Interviewer: The target is RNA 2',3'-cyclic phosphodiesterase from Candidatus Bathyarchaeota archaeon: MVNKIYGAMENVSFKPFQVEIKGLGAFPNLRFPRVVWAGIRKGAEELRNIFEQLEPQLRKLGFQPDPKGFSPHITIARVKTGRNKAELAKTLKELAEKEFGVMIAKCLRLKKSTLTPRGPIYTTLKEVCR

The starting antibody's heavy (HC) and light (LC) chains, each numbered sequentially, are: VH: QVQLQESGPGLVAPSQSLSITCTVSGFSLTDSDVNWVRQPPGKGLEWLGMISDEGDTLYNSALKSRLSISKDNSKSQVFLKMNSLHTDDTARYYCARLEYFGRMYWGQGTTLTVSS VL: DIVLTQSPASLSASVGETVTITCRASGNAYNRLAWYQQKQGKSPQLLVYYADNLADGVPSRFSGSGSGTQYSLKINSLQPEDFGSYYCQHEDVDSWTFGGGTKLEIK

Modelled complex:
């Protein structure tokens, strides 16, 4: 299966593109947050294009479409307690336009996740770079 | 398939109470917030309140004294109750859910008419 | 609570034109500003969240912009399905607030 997934990855057409990481938010909302995230501004359309090329090929391999769709963002933290809600909301408002950086996206990587007591460890199984 | 569907009495007299039920499917109320929004005929949208996945509630401050939102997780139902109805409460009432960034699901809405 | 003032209240345009709708907040909205489309007789649909993030499935001819107290929705190359009403919405800690709406009509 890994080699078939790699074949699908090789069929994706893209060129290196800029990804701008900017702004913080919370899901589902500021009052009762469960996830803190950073936004993707520049590069979001290119990421969606890659997804649209890759998803049909994975569906042919038997992987079901994600019913939640595609929404590019970066999860920074998961909120596990209700402590400090007011401070978190204030910080998220203050950092709503914080620039975290820009990168050049060149590669698609297939990752294996191994859960440990200290959290997940990710290993690259396959890589396609442009 | 994520769905929300509102049901209510349709017609209610002034000073009476309203109860509207939002029945959901395709997701668990223990994982999602549900919001209530109304729209008077020919007018804009007005947020009424919400209930969180853990059951905490927020209300529109102008309506708070007349509103109550509750839910039954096992029945997949959210309830909107409004007391002391006025003719100005005539509107289409929606329940809505934000699933992830970029995805939001609305019911089709149910019309309430407050008239003698 | 922050008050949202949309302009214009109504707008006529032809298919193929580009239009811009604005939303002014009475105070800093911290980019927690969304745009919704509502076609007559239908439920609202999310177009843009967090000022400039396009919702899933929304065509790229829609774009949001702005910060602080000034926000805009731009629709390039209008299509027949784009006519209807548009609302901005702010999410604060304890509330949602909607703008008054903009009706976009075919010319």

Designer: All structures and binding effects here are computed, and none has been tested experimentally.

Interviewer: The first trial combines HC Ser52 to Asp, HC Glu99 to Gln, HC Met104 to Tyr and LC Glu91 to Val. Ser52 packs on target Phe32, Glu99 grazes the target, Met104 has no steady contact, and Glu91 hydrogen-bonds to target Leu30's backbone. Good idea or bad?

Designer: Bad idea; predicted binding drops sharply, and no reliable pose emerges. Valine cannot make that side-chain hydrogen bond, but any of the four could be responsible.

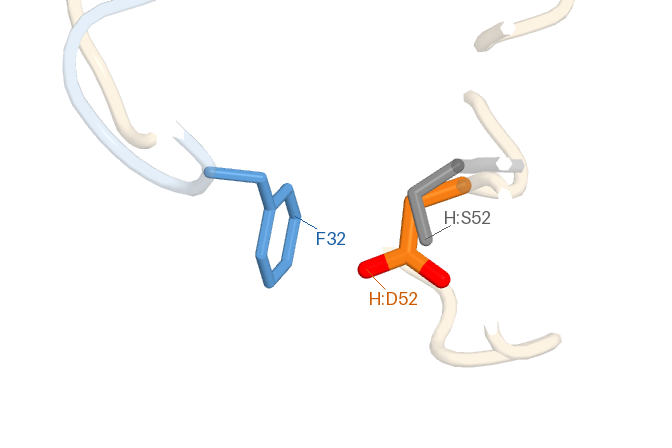
HC Ser52 to Asp, overlaid on the earlier pose beside Phe32, with the old side chain gray, the new orange and the target blue. Only one of the repeated predictions is pictured each time, with dashes for its possible hydrogen bonds; the description keeps to bonds found in a majority of the models.

Interviewer: I need something at least as good as the working design, still our starting antibody. LC Val93, in CDR-L3, packs on target Leu30 and Arg31. Does Val93 to His clear that bar?

Designer: No, it is predicted to fall short. Histidine keeps Arg31 but loses Leu30, suggesting that a compact hydrophobic group fits better.

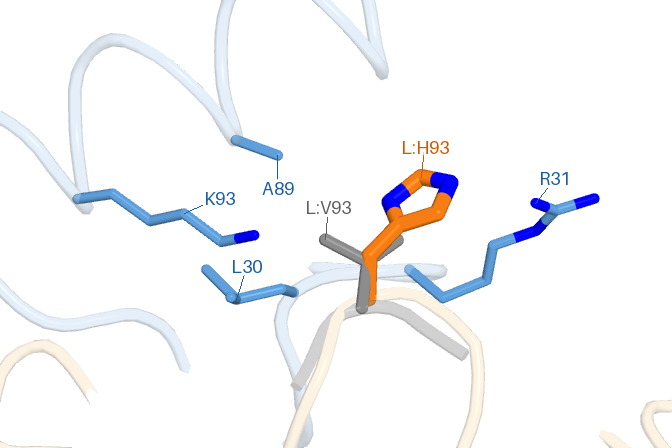
LC Val93 to His near target Leu30 and Arg31.

Interviewer: In CDR-L1, LC Tyr30 rests on target Lys93, and LC Arg32 on target Leu30. Does pairing Tyr30 to Arg with Arg32 to Ser reduce affinity?

Designer: Yes, predicted affinity falls steeply, with no dependable pose. Arginine near Lys93 might be repelled, though the mutations aren't separated.

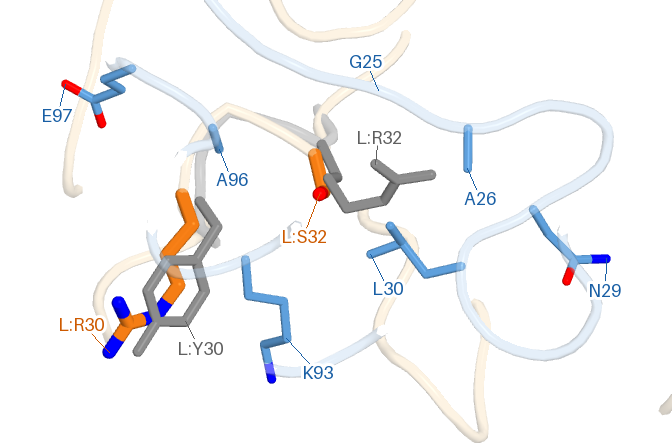
LC Tyr30 to Arg and Arg32 to Ser near target Leu30 and Lys93.

Interviewer: HC Phe101, in CDR-H3, packs on target Phe27, Trp37 and His73. What is the expected outcome of Phe101 to Pro?

Designer: Probably diminished binding, and the pose becomes uncertain. Proline likely covers less of this aromatic patch while constraining the loop.

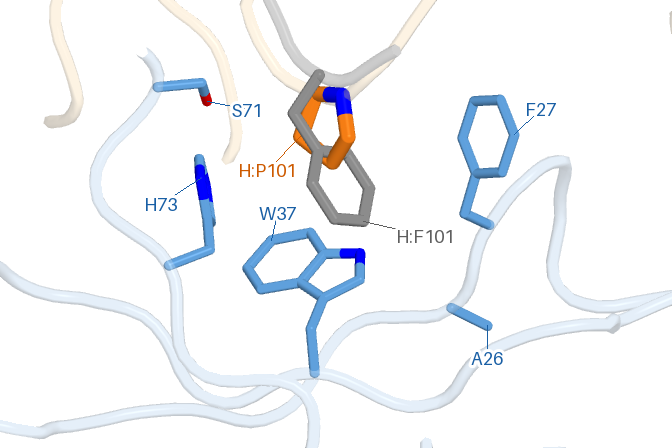
HC Phe101 to Pro near target Phe27, Trp37 and His73.

Interviewer: Take HC Ser52 to Gly, HC Glu99 to Gly, LC Asp56 to Gln and LC Glu91 to Lys. Ser52 meets target Phe32, Glu91 meets target Asn29 and Leu30, and the others only brush the surface. Good idea or bad?

Designer: Bad idea; modelled binding drops heavily, without a trustworthy pose. Removing three acids and adding lysine may suit this basic surface poorly, but the cause isn't isolated.

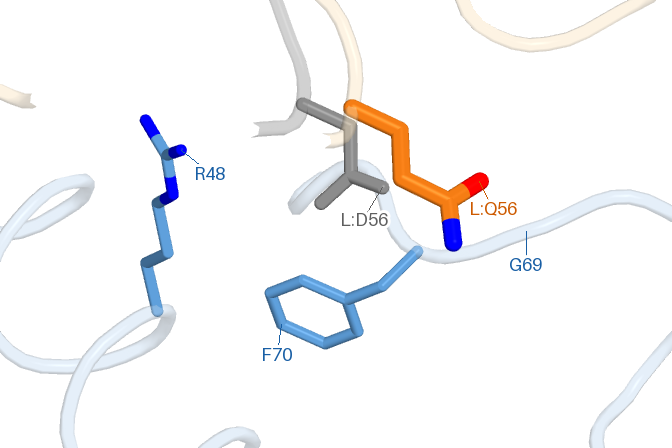
LC Asp56 to Gln near target Arg48, Gly69 and Phe70.

Interviewer: Does LC Arg32 to Ala alone, shortening the side chain against target Leu30, at least equal the working design?

Designer: Yes, it is predicted to match it, though it isn't kept. Alanine makes no steady contact, so the Leu30 packing appears dispensable here.

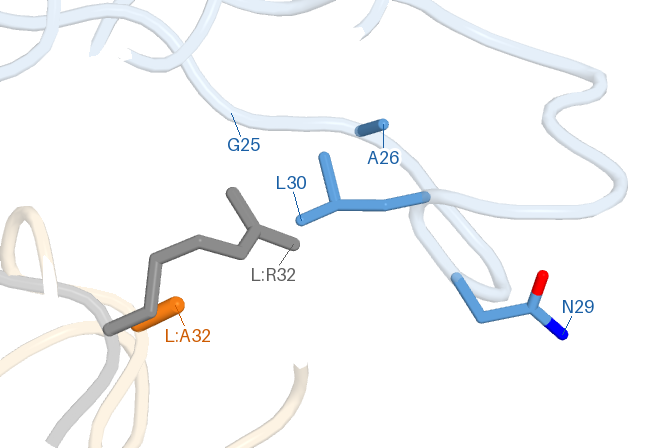
LC Arg32 to Ala near target Asn29 and Leu30.

Interviewer: LC Asp52, in CDR-L2, forms a salt bridge with Arg41 on a target strand. Does Asp52 to Tyr reduce affinity?

Designer: No, predicted affinity increases, and this becomes the working design. Tyrosine packs on Arg41 and hydrogen-bonds to it and to target Lys22's backbone. A broad ring against arginine may be worth more than an exposed charge pair.

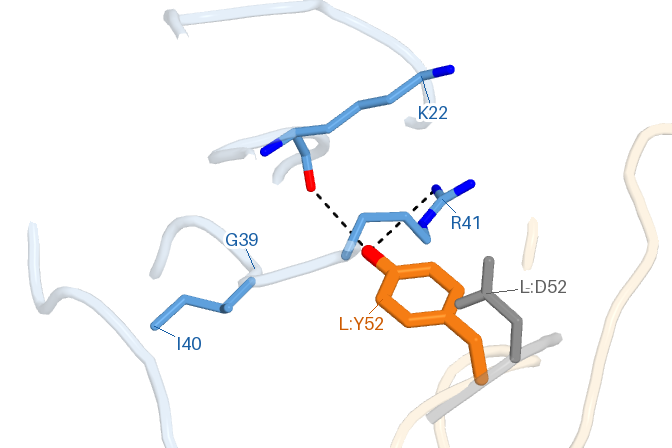
LC Asp52 to Tyr near target Lys22 and Arg41.

Interviewer: Next come HC Ser52 to Asn, HC Glu99 to Gln, HC Phe101 to Pro and LC Tyr52 back to Asp. The old residues respectively touch target Phe32, skim Pro67, cover the aromatic patch and hold Arg41. What is expected?

Designer: Probably greatly diminished binding. Asn52 keeps Phe32 and Gln99 bonds to Pro67's backbone, but Pro101 misses His73 and Asp52 returns to its salt bridge. Those last two residues were each less favorable in single comparisons, so they are the likely suspects.

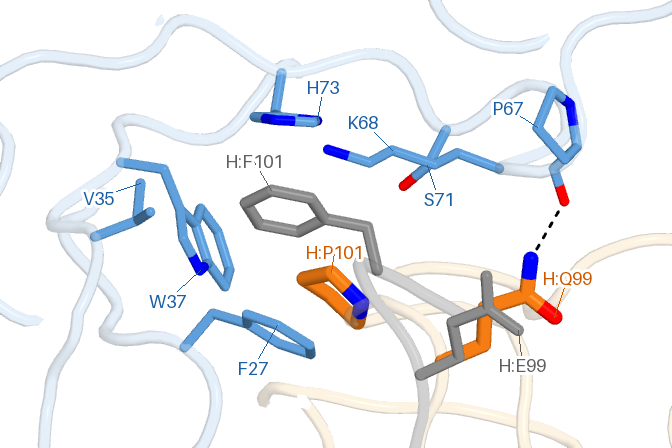
HC Phe101 to Pro and Glu99 to Gln near target Phe27, Pro67 and His73.

Interviewer: Consider HC Glu99 to Met, HC Tyr100 to Ile, LC Tyr52 to Gln and LC Asp92 to Glu. On the target, Glu99 grazes Phe27, Tyr100 packs on Phe27 and Lys68, Tyr52 holds Arg41, and Asp92 pairs with Lys93. Good idea or bad?

Designer: Bad idea; computed binding is much weaker. Met99 stays marginal and Glu92 keeps the salt bridge. Ile100 trades Lys68 for Val35, while Gln52 packs without hydrogen bonds. Losing both tyrosines plausibly contributes.

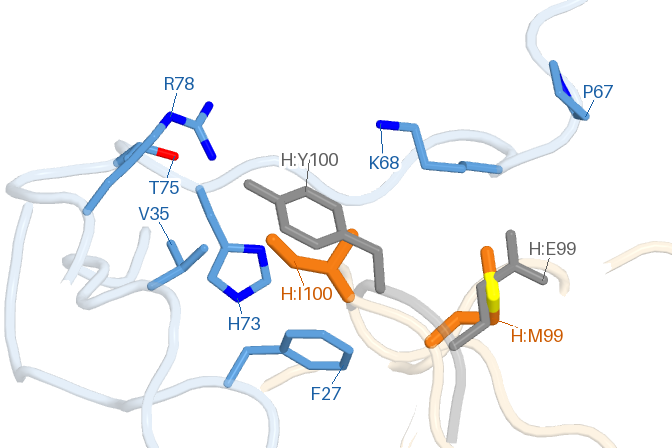
HC Tyr100 to Ile and Glu99 to Met near target Phe27, Val35 and Lys68.

Interviewer: HC Leu58, in CDR-H2, lies against target Arg31 and Phe32. Is Leu58 to Ile at least as good as the working design?

Designer: Yes, the prediction is about level. Both contacts persist, so either hydrophobic shape seems to serve. Leucine stays.

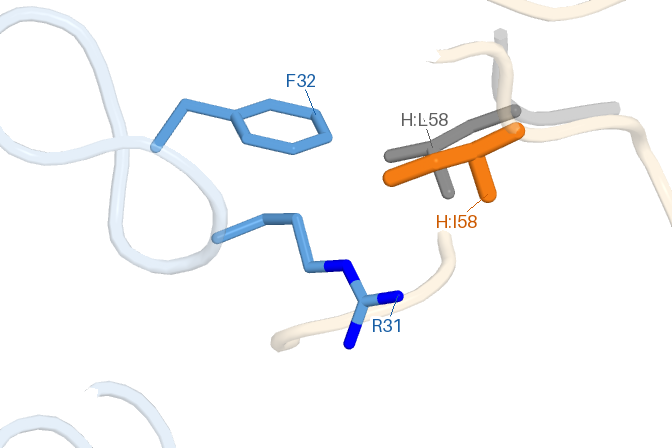
HC Leu58 to Ile near target Arg31 and Phe32.

Interviewer: HC Asp33, in CDR-H1, hydrogen-bonds to target Asn29 and now pairs with target Arg34. Does Asp33 to Glu reduce affinity?

Designer: No, predicted affinity seems steady, and aspartate stays. Glutamate keeps Asn29 and exchanges the salt bridge for packing on target Pro28. LC Tyr52's bond to Lys22 also disappears, so neither lost link looks essential.

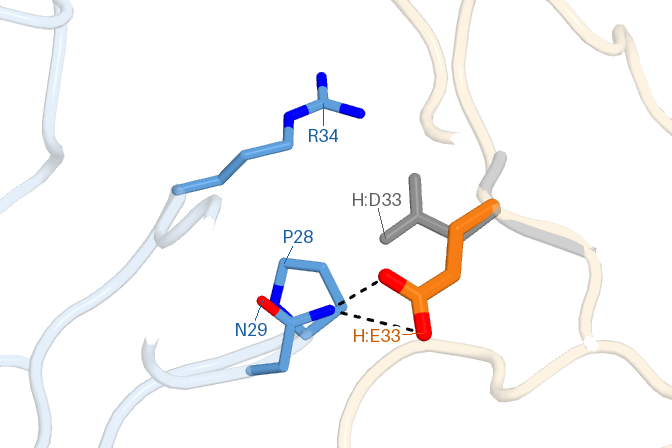
HC Asp33 to Glu near target Pro28, Asn29 and Arg34.

Interviewer: What should we expect from HC Ser52 to Asn, HC Tyr100 to Gly, LC Asn31 to Leu and LC Tyr52 to Asp? On the target, Ser52 touches Phe32, Tyr100 spans Phe27 and Lys68, Asn31 hydrogen-bonds to Ala96 and Glu97, and Tyr52 holds Arg41.

Designer: Probably diminished binding. Asn52 retains Phe32, Gly100 hardly reaches Phe27, Leu31 only packs on Glu97, and Asp52 pairs with Arg41. Again both tyrosines are gone, which may explain it, although Leu31 could contribute.

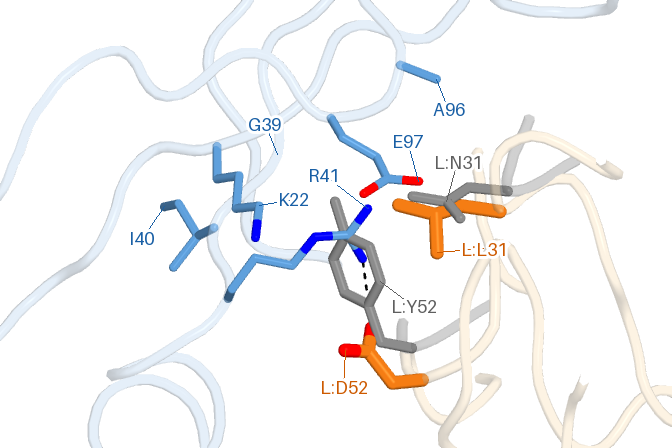
LC Tyr52 to Asp and Asn31 to Leu near target Arg41, Ala96 and Glu97.

Interviewer: How about HC Phe101 to Ile, on the aromatic patch, with LC Asn31 to Met, replacing those hydrogen bonds to target Ala96 and Glu97? Good idea or bad?

Designer: Good idea; predicted affinity rises, and both are carried forward. Ile101 keeps target Phe27, Trp37 and His73 and adds a backbone hydrogen bond to Ser71. Met31 packs on Ala96 and Glu97. The patch evidently needs no aromatic partner, but neither mutation can claim the gain alone.

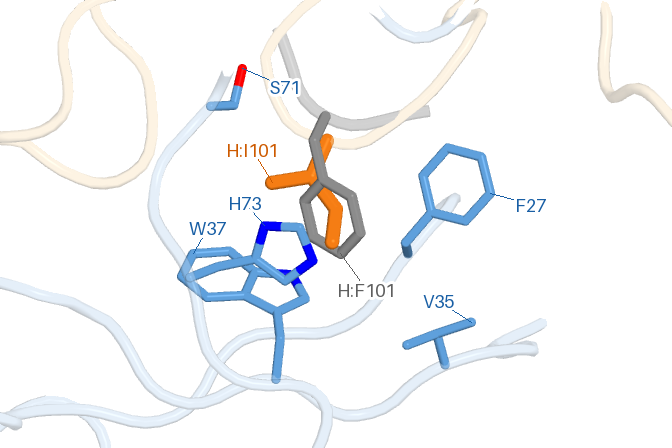
HC Phe101 to Ile near target Phe27, Trp37, Ser71 and His73.

Interviewer: Now four in the HC: Asp33 to Leu, Ser52 to Asn, Glu99 to Gln and Gly102 to Glu. Asp33 engages target Pro28, Asn29 and Arg34, Ser52 touches target Phe32, and the other two make only glancing contact. Does this reach the working design's level?

Designer: Yes, and it is predicted to surpass it, so all four are kept. Leu33 packs on target Pro28 and Phe32, Asn52 on Phe32, and Gln99 on Phe27 and Pro28. Glu102 packs on Phe27 and forms a salt bridge with Lys68, while HC Glu54 picks up Arg34. Added packing and charge pairing probably help together. Asn52 and Gln99 also appeared in poorer variants, so their own value is unclear.

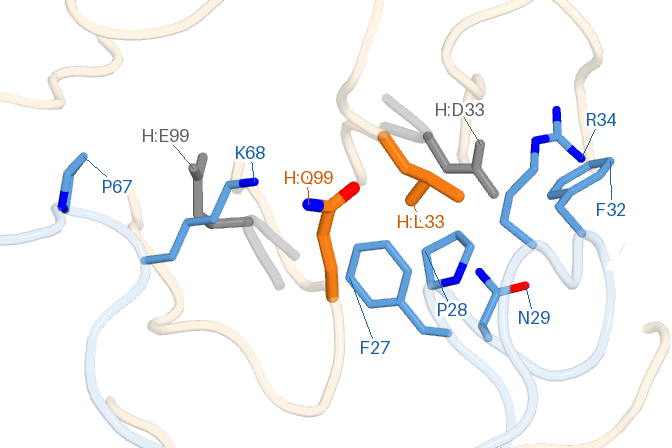
HC Asp33 to Leu and Glu99 to Gln near target Phe27, Pro28 and Phe32.

Interviewer: Take HC Met50 to Tyr, HC Ile101 to Leu, LC Arg32 to Ser and LC Asp56 to Val. On the target, Met50 touches Phe32 and Ile101 the aromatic patch, while Arg32 now bonds to the Leu24 and Leu92 backbones, and Asp56 to Phe70's. Does affinity fall?

Designer: Yes, modelled affinity decreases. Tyr50 gains a hydrogen bond to target Asn29, but Leu101 keeps only His73, Ser32 has no lasting contact, and Val56 touches only Gly69. The scattered losses seem to outweigh the gain.

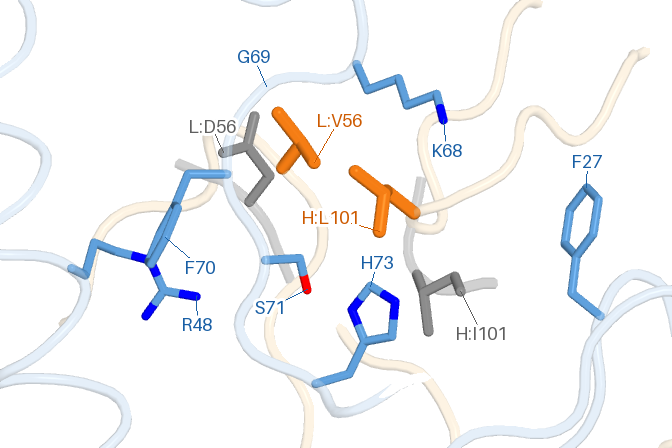
HC Ile101 to Leu and LC Asp56 to Val near target Gly69, Phe70 and His73.

Interviewer: LC Tyr50, in CDR-L2, packs on target Gly25 and Trp37 and hydrogen-bonds to target Ala26's backbone. What is expected from Tyr50 to Leu?

Designer: Probably diminished binding. Leucine touches Trp37 and Gly23 but loses Gly25 and the hydrogen bond. This strand seems to prefer a flat ring with a hydroxyl.

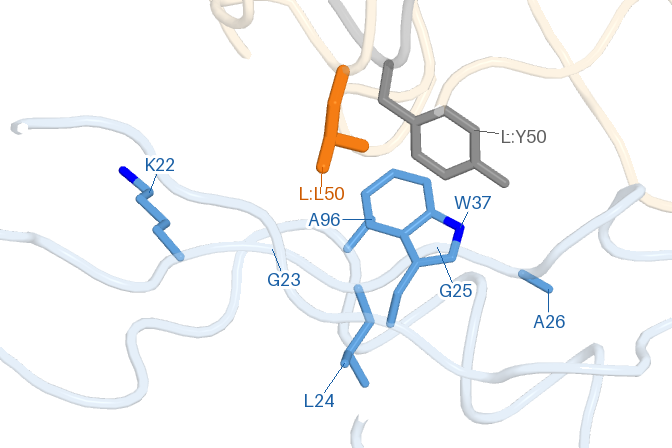
LC Tyr50 to Leu near target Gly25, Ala26 and Trp37.

Interviewer: And HC Ile101 to Leu with LC Tyr50 to Asn, changing two residues that pack on target Trp37? Good idea or bad?

Designer: Bad idea; predicted binding drops sharply. Leu101 keeps the aromatic patch but loses the Ser71 bond, and Asn50 retains only Trp37. Polarity alone apparently cannot replace tyrosine's reach, though leucine may share the blame.

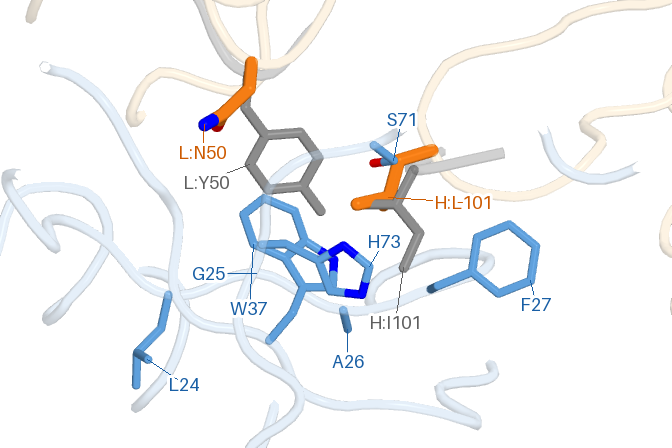
HC Ile101 to Leu and LC Tyr50 to Asn near target Ala26, Trp37 and Ser71.

Interviewer: Which design comes out best overall?

Designer: The one carrying HC Leu33, Asn52, Gln99, Ile101 and Glu102 with LC Met31 and Tyr52. It has a confidently modelled interface and is predicted to bind far better than the start: VH: QVQLQESGPGLVAPSQSLSITCTVSGFSLTDSLVNWVRQPPGKGLEWLGMINDEGDTLYNSALKSRLSISKDNSKSQVFLKMNSLHTDDTARYYCARLQYIERMYWGQGTTLTVSS VL: DIVLTQSPASLSASVGETVTITCRASGNAYMRLAWYQQKQGKSPQLLVYYAYNLADGVPSRFSGSGSGTQYSLKINSLQPEDFGSYYCQHEDVDSWTFGGGTKLEIK

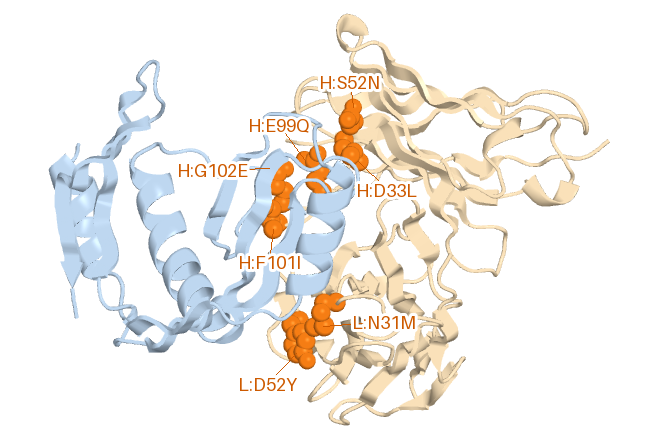
The final complex, target pale blue and binder pale orange, with side chains that differ from the start as orange spheres.

Interviewer: What does this target want from a binder?

Designer: The predictions favor hydrophobic cover for its aromatic residues: isoleucine at HC 101 against Phe27, Trp37 and His73, and HC Leu33, Met50 and Leu58 around Phe32. Single mutations support tyrosine at LC 50 for the Gly25 strand, tyrosine at LC 52 for Arg41, and compact valine at LC 93 for Leu30.

The favored design also meets basic residues with acids: HC Asp53 and Glu54 for Arg34, HC Glu102 for Lys68, LC Asp92 for Lys93 and LC Asp94 for Arg31, though none is tested alone.

The predictions argue against proline at HC 101, histidine at LC 93 and giving up either CDR-L2 tyrosine. Less certainly, since the evidence comes from combinations, they favor keeping HC Tyr100 and LC Glu91 and avoiding leucine at HC 101.